# Shaping a minibinder for a pterin-4-alpha-carbinolamine dehydratase

The target is a putative pterin-4-alpha-carbinolamine dehydratase from Actinomycetes.

Target sequence: MSDRITPAQFHDAAGTEDWQAPEDGPATATFRTGAFTTGVRLVEEIGELAEAANHHPDVDLRYATVVVRTTSHDIGGLSERDAALAARISEAARELDIPADRPSSG

Starting minibinder: NVVEIDPDAGRALIYVDMDEVPQRPGESDEAWRRRLLRVWREALRLAREANELLERRRAASPDPDPPPDDITVRLEIFGND

Backbone model:
């Protein structure tokens, strides 16, 4: 079963522009929440999305940021589940007016 | 699962290891998902309480600096089917 995807395939998925997908490691995004209660709202929504997808990310909630990491531990890499979850999380952040702190391409 | 609140250092750490919430024998997938979501929500409730404590401390400070990374909630979930 070819469930694993490459970083290029991850980025081909719609809505993954906020995320960095390294060769070795989880896909990661940082959301600039600005206030702790805004971060809590985002993480609550992430929990709902993860339950619906039966796929759960790691979340690092801090005072003014939320860092989210997703990978598929069962295959040791990224899968389409990670790309789909990442896109839905970014959509939720946009609905809450939370900008992403996209990685520099320079 | 770990909750550490240190008002003197201006820090709180809430760490939840979701690997310690395995599906029970006889538990439906839906019941298991609801239990995972309850754990997630409880961690967030504790995070809100920690933030309220830290904000009261900052409001009492005579010289409040910008907040550091003074609250961290790390939810680590490893799905393995």
């Amino acid at each position: 079963m070819s469930d694993r995807i490459t970083p290029a395939q991850f980025h081909d998925a719609a809505g993954t522009e906020d995320w960095q997908a390294p060769e070795d490691g989880p896909a990661t995004a940082t959301f600039r929440t600005g206030a702790f209660t805004t971060g809590v709202r985002l993480v609550e929504e992430i929990g709902e999305l993860a339950e619906a997808a039966n796929h759960h990310p790691d979340v690092d909630l801090r005072y003014a940021t939320v860092v989210v990491r997703t990978t598929s531990h069962d295959i040791g890499g990224l899968s389409e589940r990670d790309a789909a979850l990442a896109a839905r999380i970014s959509e939720a952040a946009r609905e809450l007016d939370i900008p992403a702190d996209r990685p520099s391409s320079g | 699962n770990v909750v550490e609140i240190d008002p003197d250092a201006g820090r709180a750490l809430i760490y939840v290891d979701m690997d310690e919430v395995p599906q029970r024998p006889g538990e439906s997938d839906e019941a298991w998902r609801r239990r995972l979501l309850r754990v997630w929500r409880e961690a967030l409730r504790l995070a809100r309480e920690a933030n309220e404590l830290l904000e009261r401390r900052r409001a009492a400070s005579p010289d409040p600096d910008p907040p550091p990374d003074d609250i961290t909630v790390r939810l680590e979930i490893f799905g393995n089917d």

Every structure and every verdict on binding here comes from a computed prediction, not a measurement.

## The binder's helix and pairing strand

Problem: How does the starting design respond to L44W, in the binder's first helix?

Solution: Computed binding goes down sharply. Leucine sits against V40, V43 and E44 on a target helix, whereas the tryptophan design cannot be placed reliably on the target. The large indole probably does not fit between the helices. The start remains the running best.

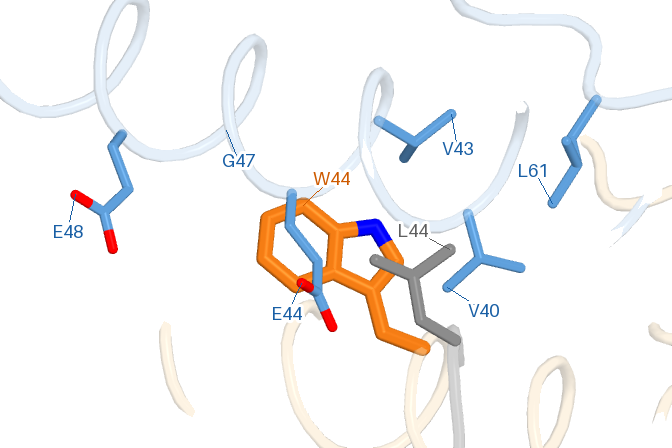
L44W near target V40, V43, E44, G47, E48 and L61, with the old side chain gray, the new one orange and target residues blue. The close-ups each come from a single predicted structure, whose polar contacts are dashed; the description keeps to bonds found in a majority of the models.

Problem: What happens when A47I in the helix is paired with R74H in the binder's third strand?

Solution: The design ranks worse and is dropped. Binder A47 rests against target F36, and binder R74 forms a salt bridge with target D60, close to the target's like-charged R62. With both replaced, the binding position is uncertain. Crowding at F36 or a lost charge pair could each be responsible.

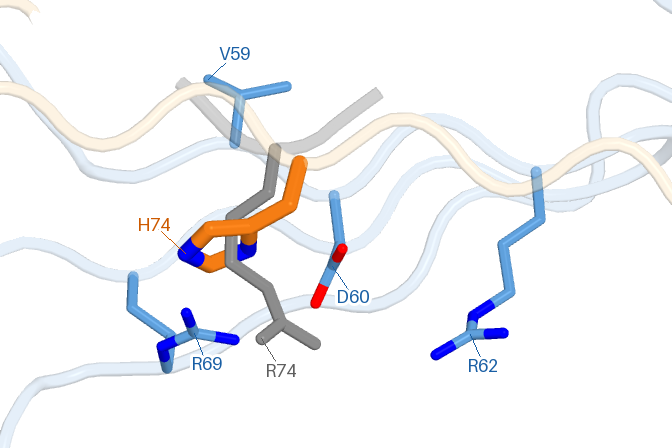
R74H with target V59, D60, R62 and R69.

Problem: Where does a design with L44I in the helix and E76N in the strand rank?

Solution: About level with the running best, which stays in place. Isoleucine keeps target V43 and E44 but loses V40, and asparagine only grazes target D58, where glutamate packed against it. Position 44 seems to accept another aliphatic side chain of leucine's size.

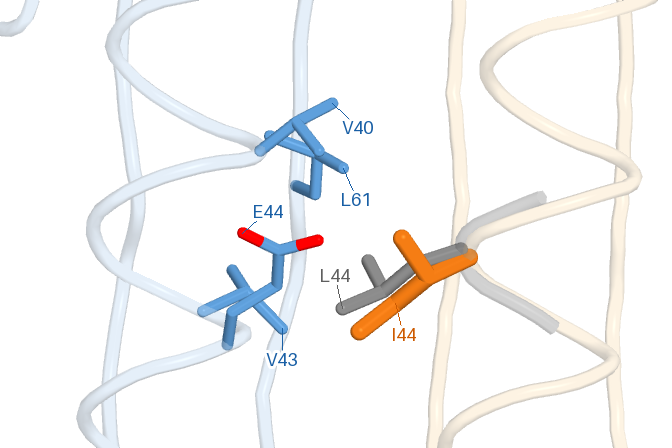
L44I with target V40, V43, E44 and L61.

Problem: What do the strand replacements V73M and L75G do together?

Solution: This design scores far below the running best and is set aside. Binder V73 and L75 make backbone hydrogen bonds with target L61 and V59 respectively, pairing strand with strand, and V73 also packs against L61. No dependable complex emerges after the change. Flexible glycine may loosen the strand, and methionine lacks valine's strand-favoring branch, but their effects cannot be separated.

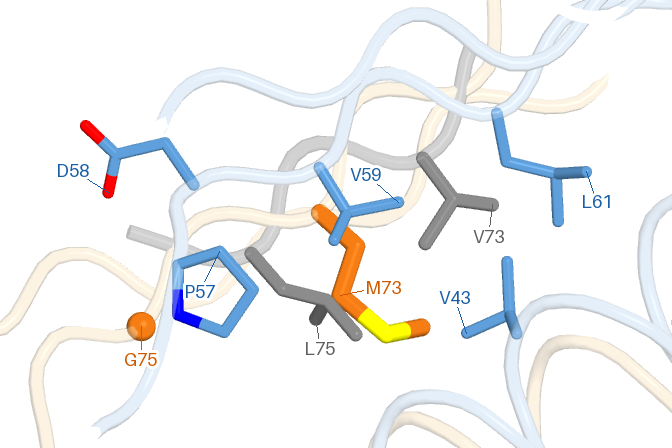
V73M and L75G with target V43, P57, D58, V59 and L61.

Problem: How does L44F in the helix fare alongside P67K in a binder loop?

Solution: The design is expected to be a much weaker binder, so neither replacement is kept. Leucine's fit against target V40, V43 and E44 gives way to an unresolved arrangement. Binder P67 has no lasting target contact to lose, though it may stiffen its loop. Given the tryptophan result, aromatic bulk at 44 is the likelier cause.

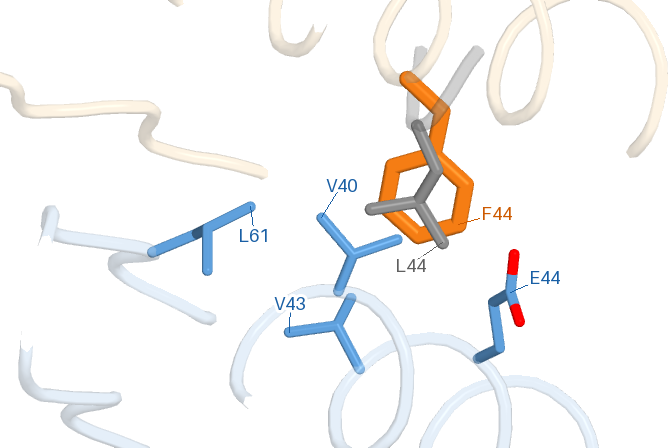
L44F with target V40, V43, E44 and L61.

Problem: Farther along the helix, what is the effect of R58I?

Solution: It underperforms in silico, and arginine stays. Binder R58 lies against target Y63, while the isoleucine design has no trustworthy placement. A short, branched side chain may be unable to reach the tyrosine ring as arginine does.

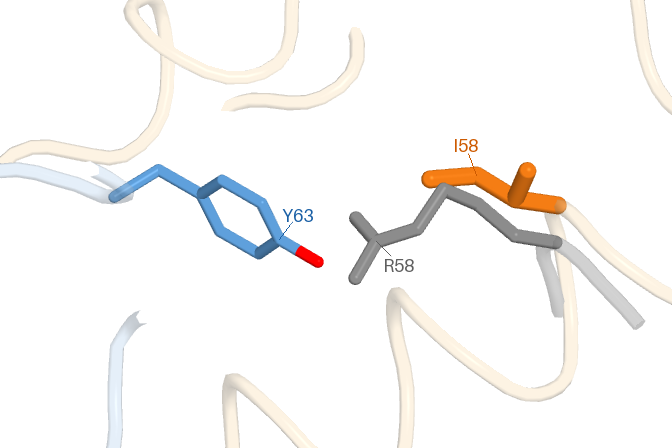
R58I with target Y63.

## The binder's loops and charged helix positions

Problem: What does D81N do at the binder's C-terminus?

Solution: Computed binding goes up greatly, and this design becomes the running best. The aspartate brushes target D74, while the asparagine has no consistent partner. Elsewhere, binder I71 gains packing with target Y63 and binder R74 with target D60, while binder R33 loses its packing with target E51. Removing a negative charge near a target aspartate may relieve repulsion, though the local contacts hardly explain so large a gain.

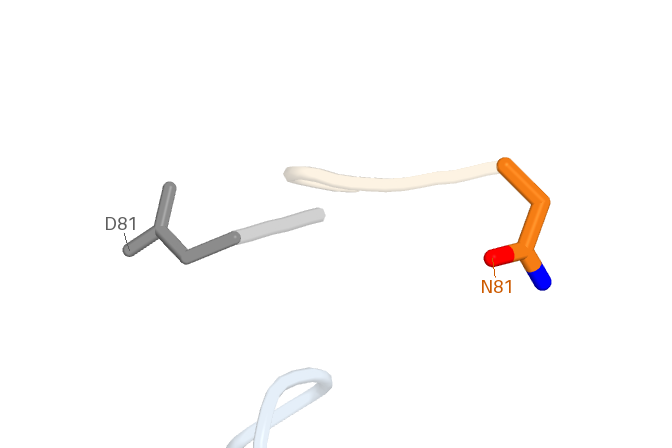
D81N, with the old binder laid onto the new pose and no target residue close enough to draw.

Problem: With N81 in place, how does the helix replacement R48L compare?

Solution: It scores below the running best and is discarded. Both side chains touch target V40, but only arginine forms a salt bridge with target E44. Target Y63 also trades packing with binder P68 for binder R58. The missing charge pair is the simplest explanation.

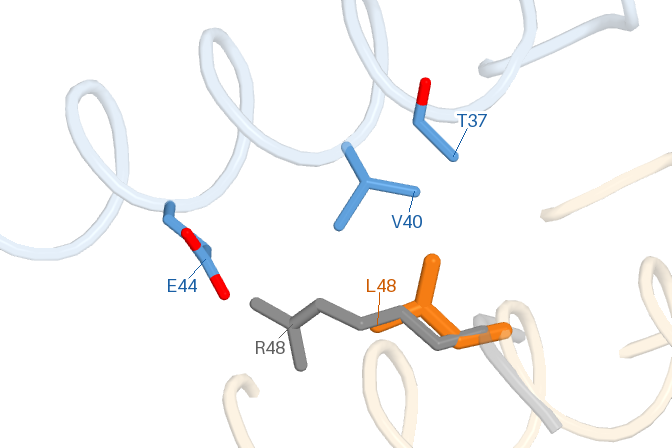
R48L with target T37, V40 and E44.

Problem: What comes of D69P, in the loop before the binder's third strand?

Solution: The design outperforms the running best in silico and takes its place. Aspartate only skims target Y63, whereas proline packs against it. That tyrosine also gains a hydrogen bond from binder E55 and loses contact with binder I71. Proline plausibly offers the aromatic ring a better nonpolar surface while steadying the loop.

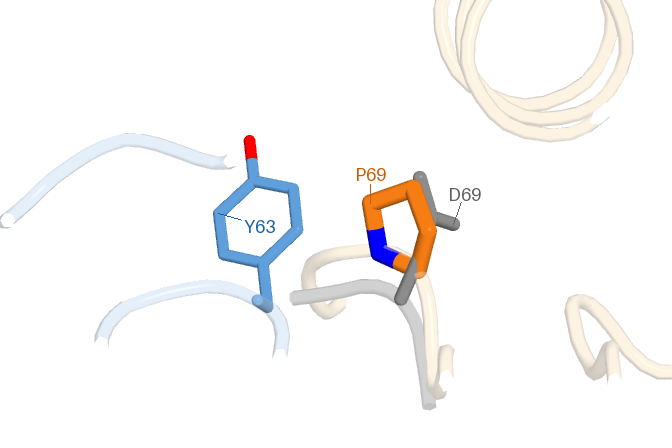
D69P with target Y63.

Problem: On the design carrying N81 and P69, what do the helix replacements R33K and L37Y bring?

Solution: Computed binding goes down, so both are left behind. Binder R33 packs against target E51 and N54 and forms a salt bridge with E51, while lysine makes only glancing contact with those residues and target H56. Tyrosine keeps leucine's contacts with target G47 and E51 but not E48. The salt bridge from binder R41 to target E48 disappears too, as does packing between binder N81 and target H73. Either replacement could be at fault.

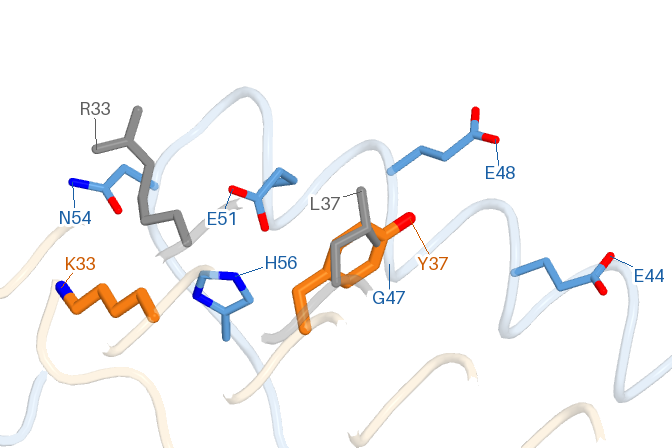
L37Y and R33K with target E44, G47, E48, E51, N54 and H56.

Problem: What about R33P on its own?

Solution: The ranking barely moves, and the running best keeps its arginine. Proline still packs against target E51 and N54, without the salt bridge. That bridge therefore looks dispensable, which suggests, without proving, that L37Y was the greater burden in the previous design.

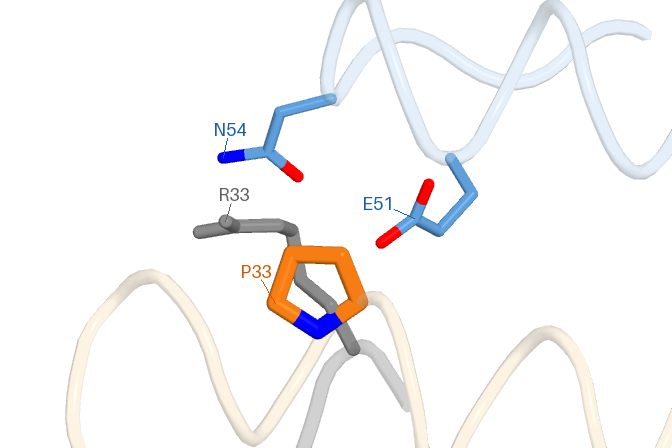
R33P with target E51 and N54.

Problem: How does R57I, in the same helix, affect the prediction?

Solution: Computed binding is essentially unchanged, and the replacement is not kept. Neither arginine nor isoleucine holds a contact with the target here. Unlike its neighbor at 58, this position appears to lie outside the interface.

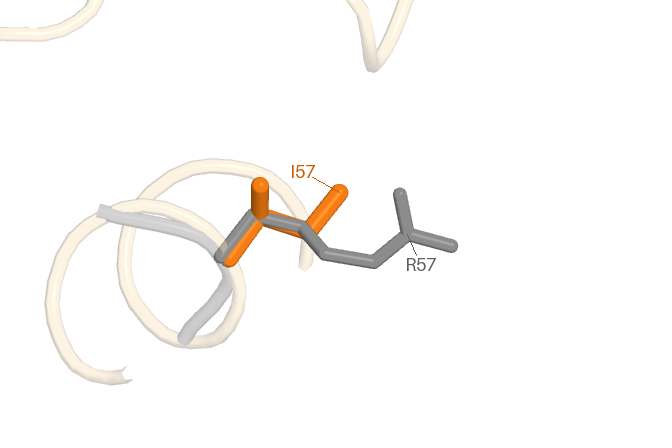
R57I, with no target residue near enough to be drawn.

## Around target F36, H56 and the strand edge

Problem: What results from combining A47G in the helix with I77F in the loop after the strand?

Solution: The design is expected to be a stronger binder and becomes the running best. Glycine retains only a faint contact with target F36, where alanine packed. Phenylalanine preserves isoleucine's packing with target H56 and its backbone hydrogen bonds to target D58 and H73.

Elsewhere, target Y63 gains a hydrogen bond from binder R58 and packing from binder I71, and the backbone of binder N81 bonds to target H56. Binder L37 and L44 lose touch with target E48 and V40, respectively. An aromatic ring may suit the histidine, or glycine may let the helix settle differently, but neither replacement can be credited alone.

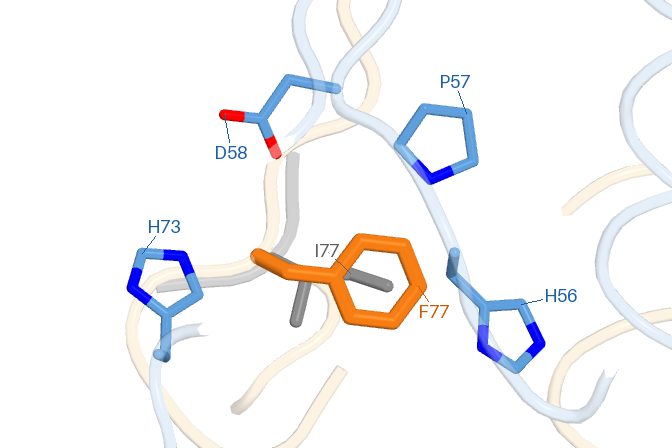
I77F with target H56, P57, D58 and H73.

Problem: With G47 and F77 carried forward, how does the loop replacement F78H rank?

Solution: It ranks about the same, and phenylalanine is retained. Either ring is only in marginal contact with target H73, so there is probably little to gain or lose in this exchange.

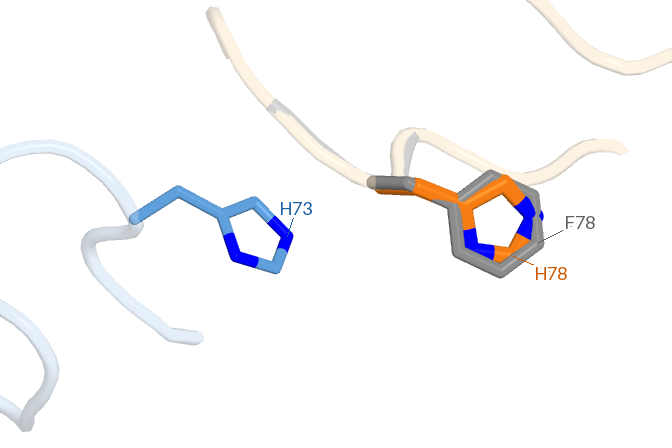
F78H with target H73.

Problem: Back in the helix, what does N51H do?

Solution: The design scores on a par with the running best and is not adopted. Histidine keeps asparagine's contact with target F36 and also reaches target Y63. The backbone of binder F78 gains a hydrogen bond to target H73, while binder E55 stops packing against Y63. These gains and losses may offset each other.

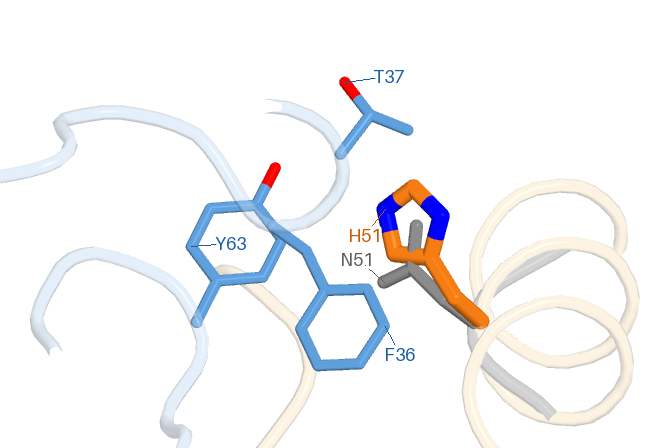
N51H with target F36, T37 and Y63.

Problem: What is the effect of L75V in the strand?

Solution: Computed binding holds steady, so leucine remains. Valine preserves the backbone hydrogen bond with target V59 and adds packing against it, and binder F78 again gains a backbone bond to target H73. Valine is well suited to strands, and keeping the pairing seems to matter more than the added contacts.

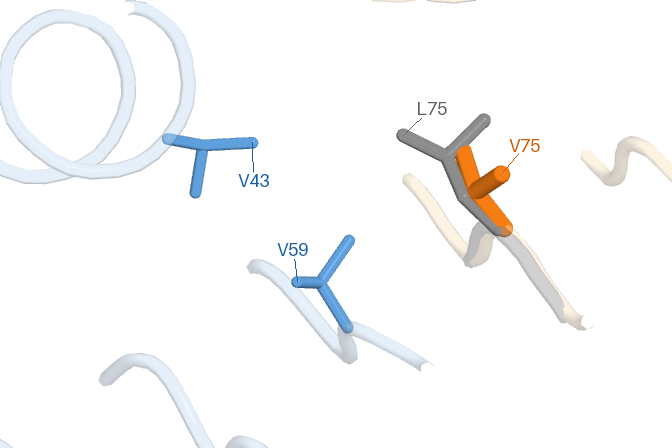
L75V with target V43 and V59.

Problem: How do R74V in the strand and F77H in the following loop perform together?

Solution: They roughly match the running best in silico, and neither is carried forward. Arginine packs against target D60, while valine only brushes V59 and D60. Histidine keeps the backbone bond to target D58 but gives up phenylalanine's contacts with target H56 and H73.

Binder F78 now packs against H56, and binder N80 forms hydrogen bonds with target N54. Meanwhile binder L37 loses target G47, binder W40 loses target P57, and binder N81 loses its backbone pairing with H56. The loop's new contacts may compensate for the losses.

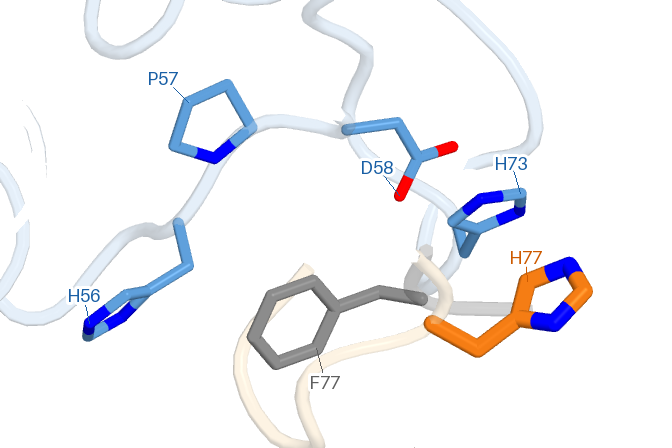
F77H with target H56, P57, D58 and H73.

## The whole interface

The best design overall carries A47G, D69P, I77F and D81N, and its computed binding is far above that of the start.

Final sequence: NVVEIDPDAGRALIYVDMDEVPQRPGESDEAWRRRLLRVWREALRLGREANELLERRRAASPDPDPPPPDITVRLEFFGNN

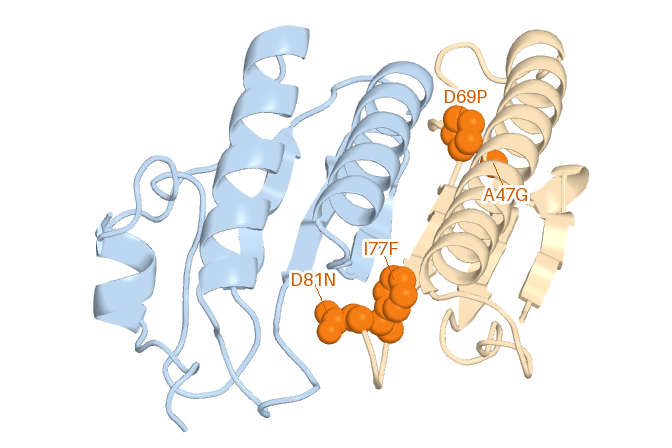
The final complex, with the target pale blue, the binder pale orange and side chains that differ from the start shown as orange spheres.

The predictions favor a binder helix that meets the target's helix with a nonpolar face bordered by positive charge. Binder L37 covers target G47 and E51. Binder W40, never varied here, packs among target V43, I46, G47, P57 and V59 and hydrogen bonds to the backbone of V43. Position 44 suits leucine or isoleucine. Binder R41 and R48 pair with target E48 and E44, while position 33 can do without its charge.

They also favor an intact strand, with binder positions 73 and 75 bonded through the backbone to target L61 and V59. Valine at 73 and leucine or valine at 75 fit this role. Target Y63 is best surrounded, with hydrogen bonds from binder E55 and R58 and nonpolar packing from P68, P69 and I71. Near target H56 and H73, the preferred design has phenylalanine at 77, tested together with glycine at 47, and a neutral asparagine at 81.

The predictions argue against aromatic bulk at binder position 44, aspartate at 69 or 81, and trading the arginines at 48 or 58 for shorter nonpolar side chains. They also disfavor V73M with L75G, A47I with R74H, and R33K with L37Y, although those warnings apply to each pair as a whole.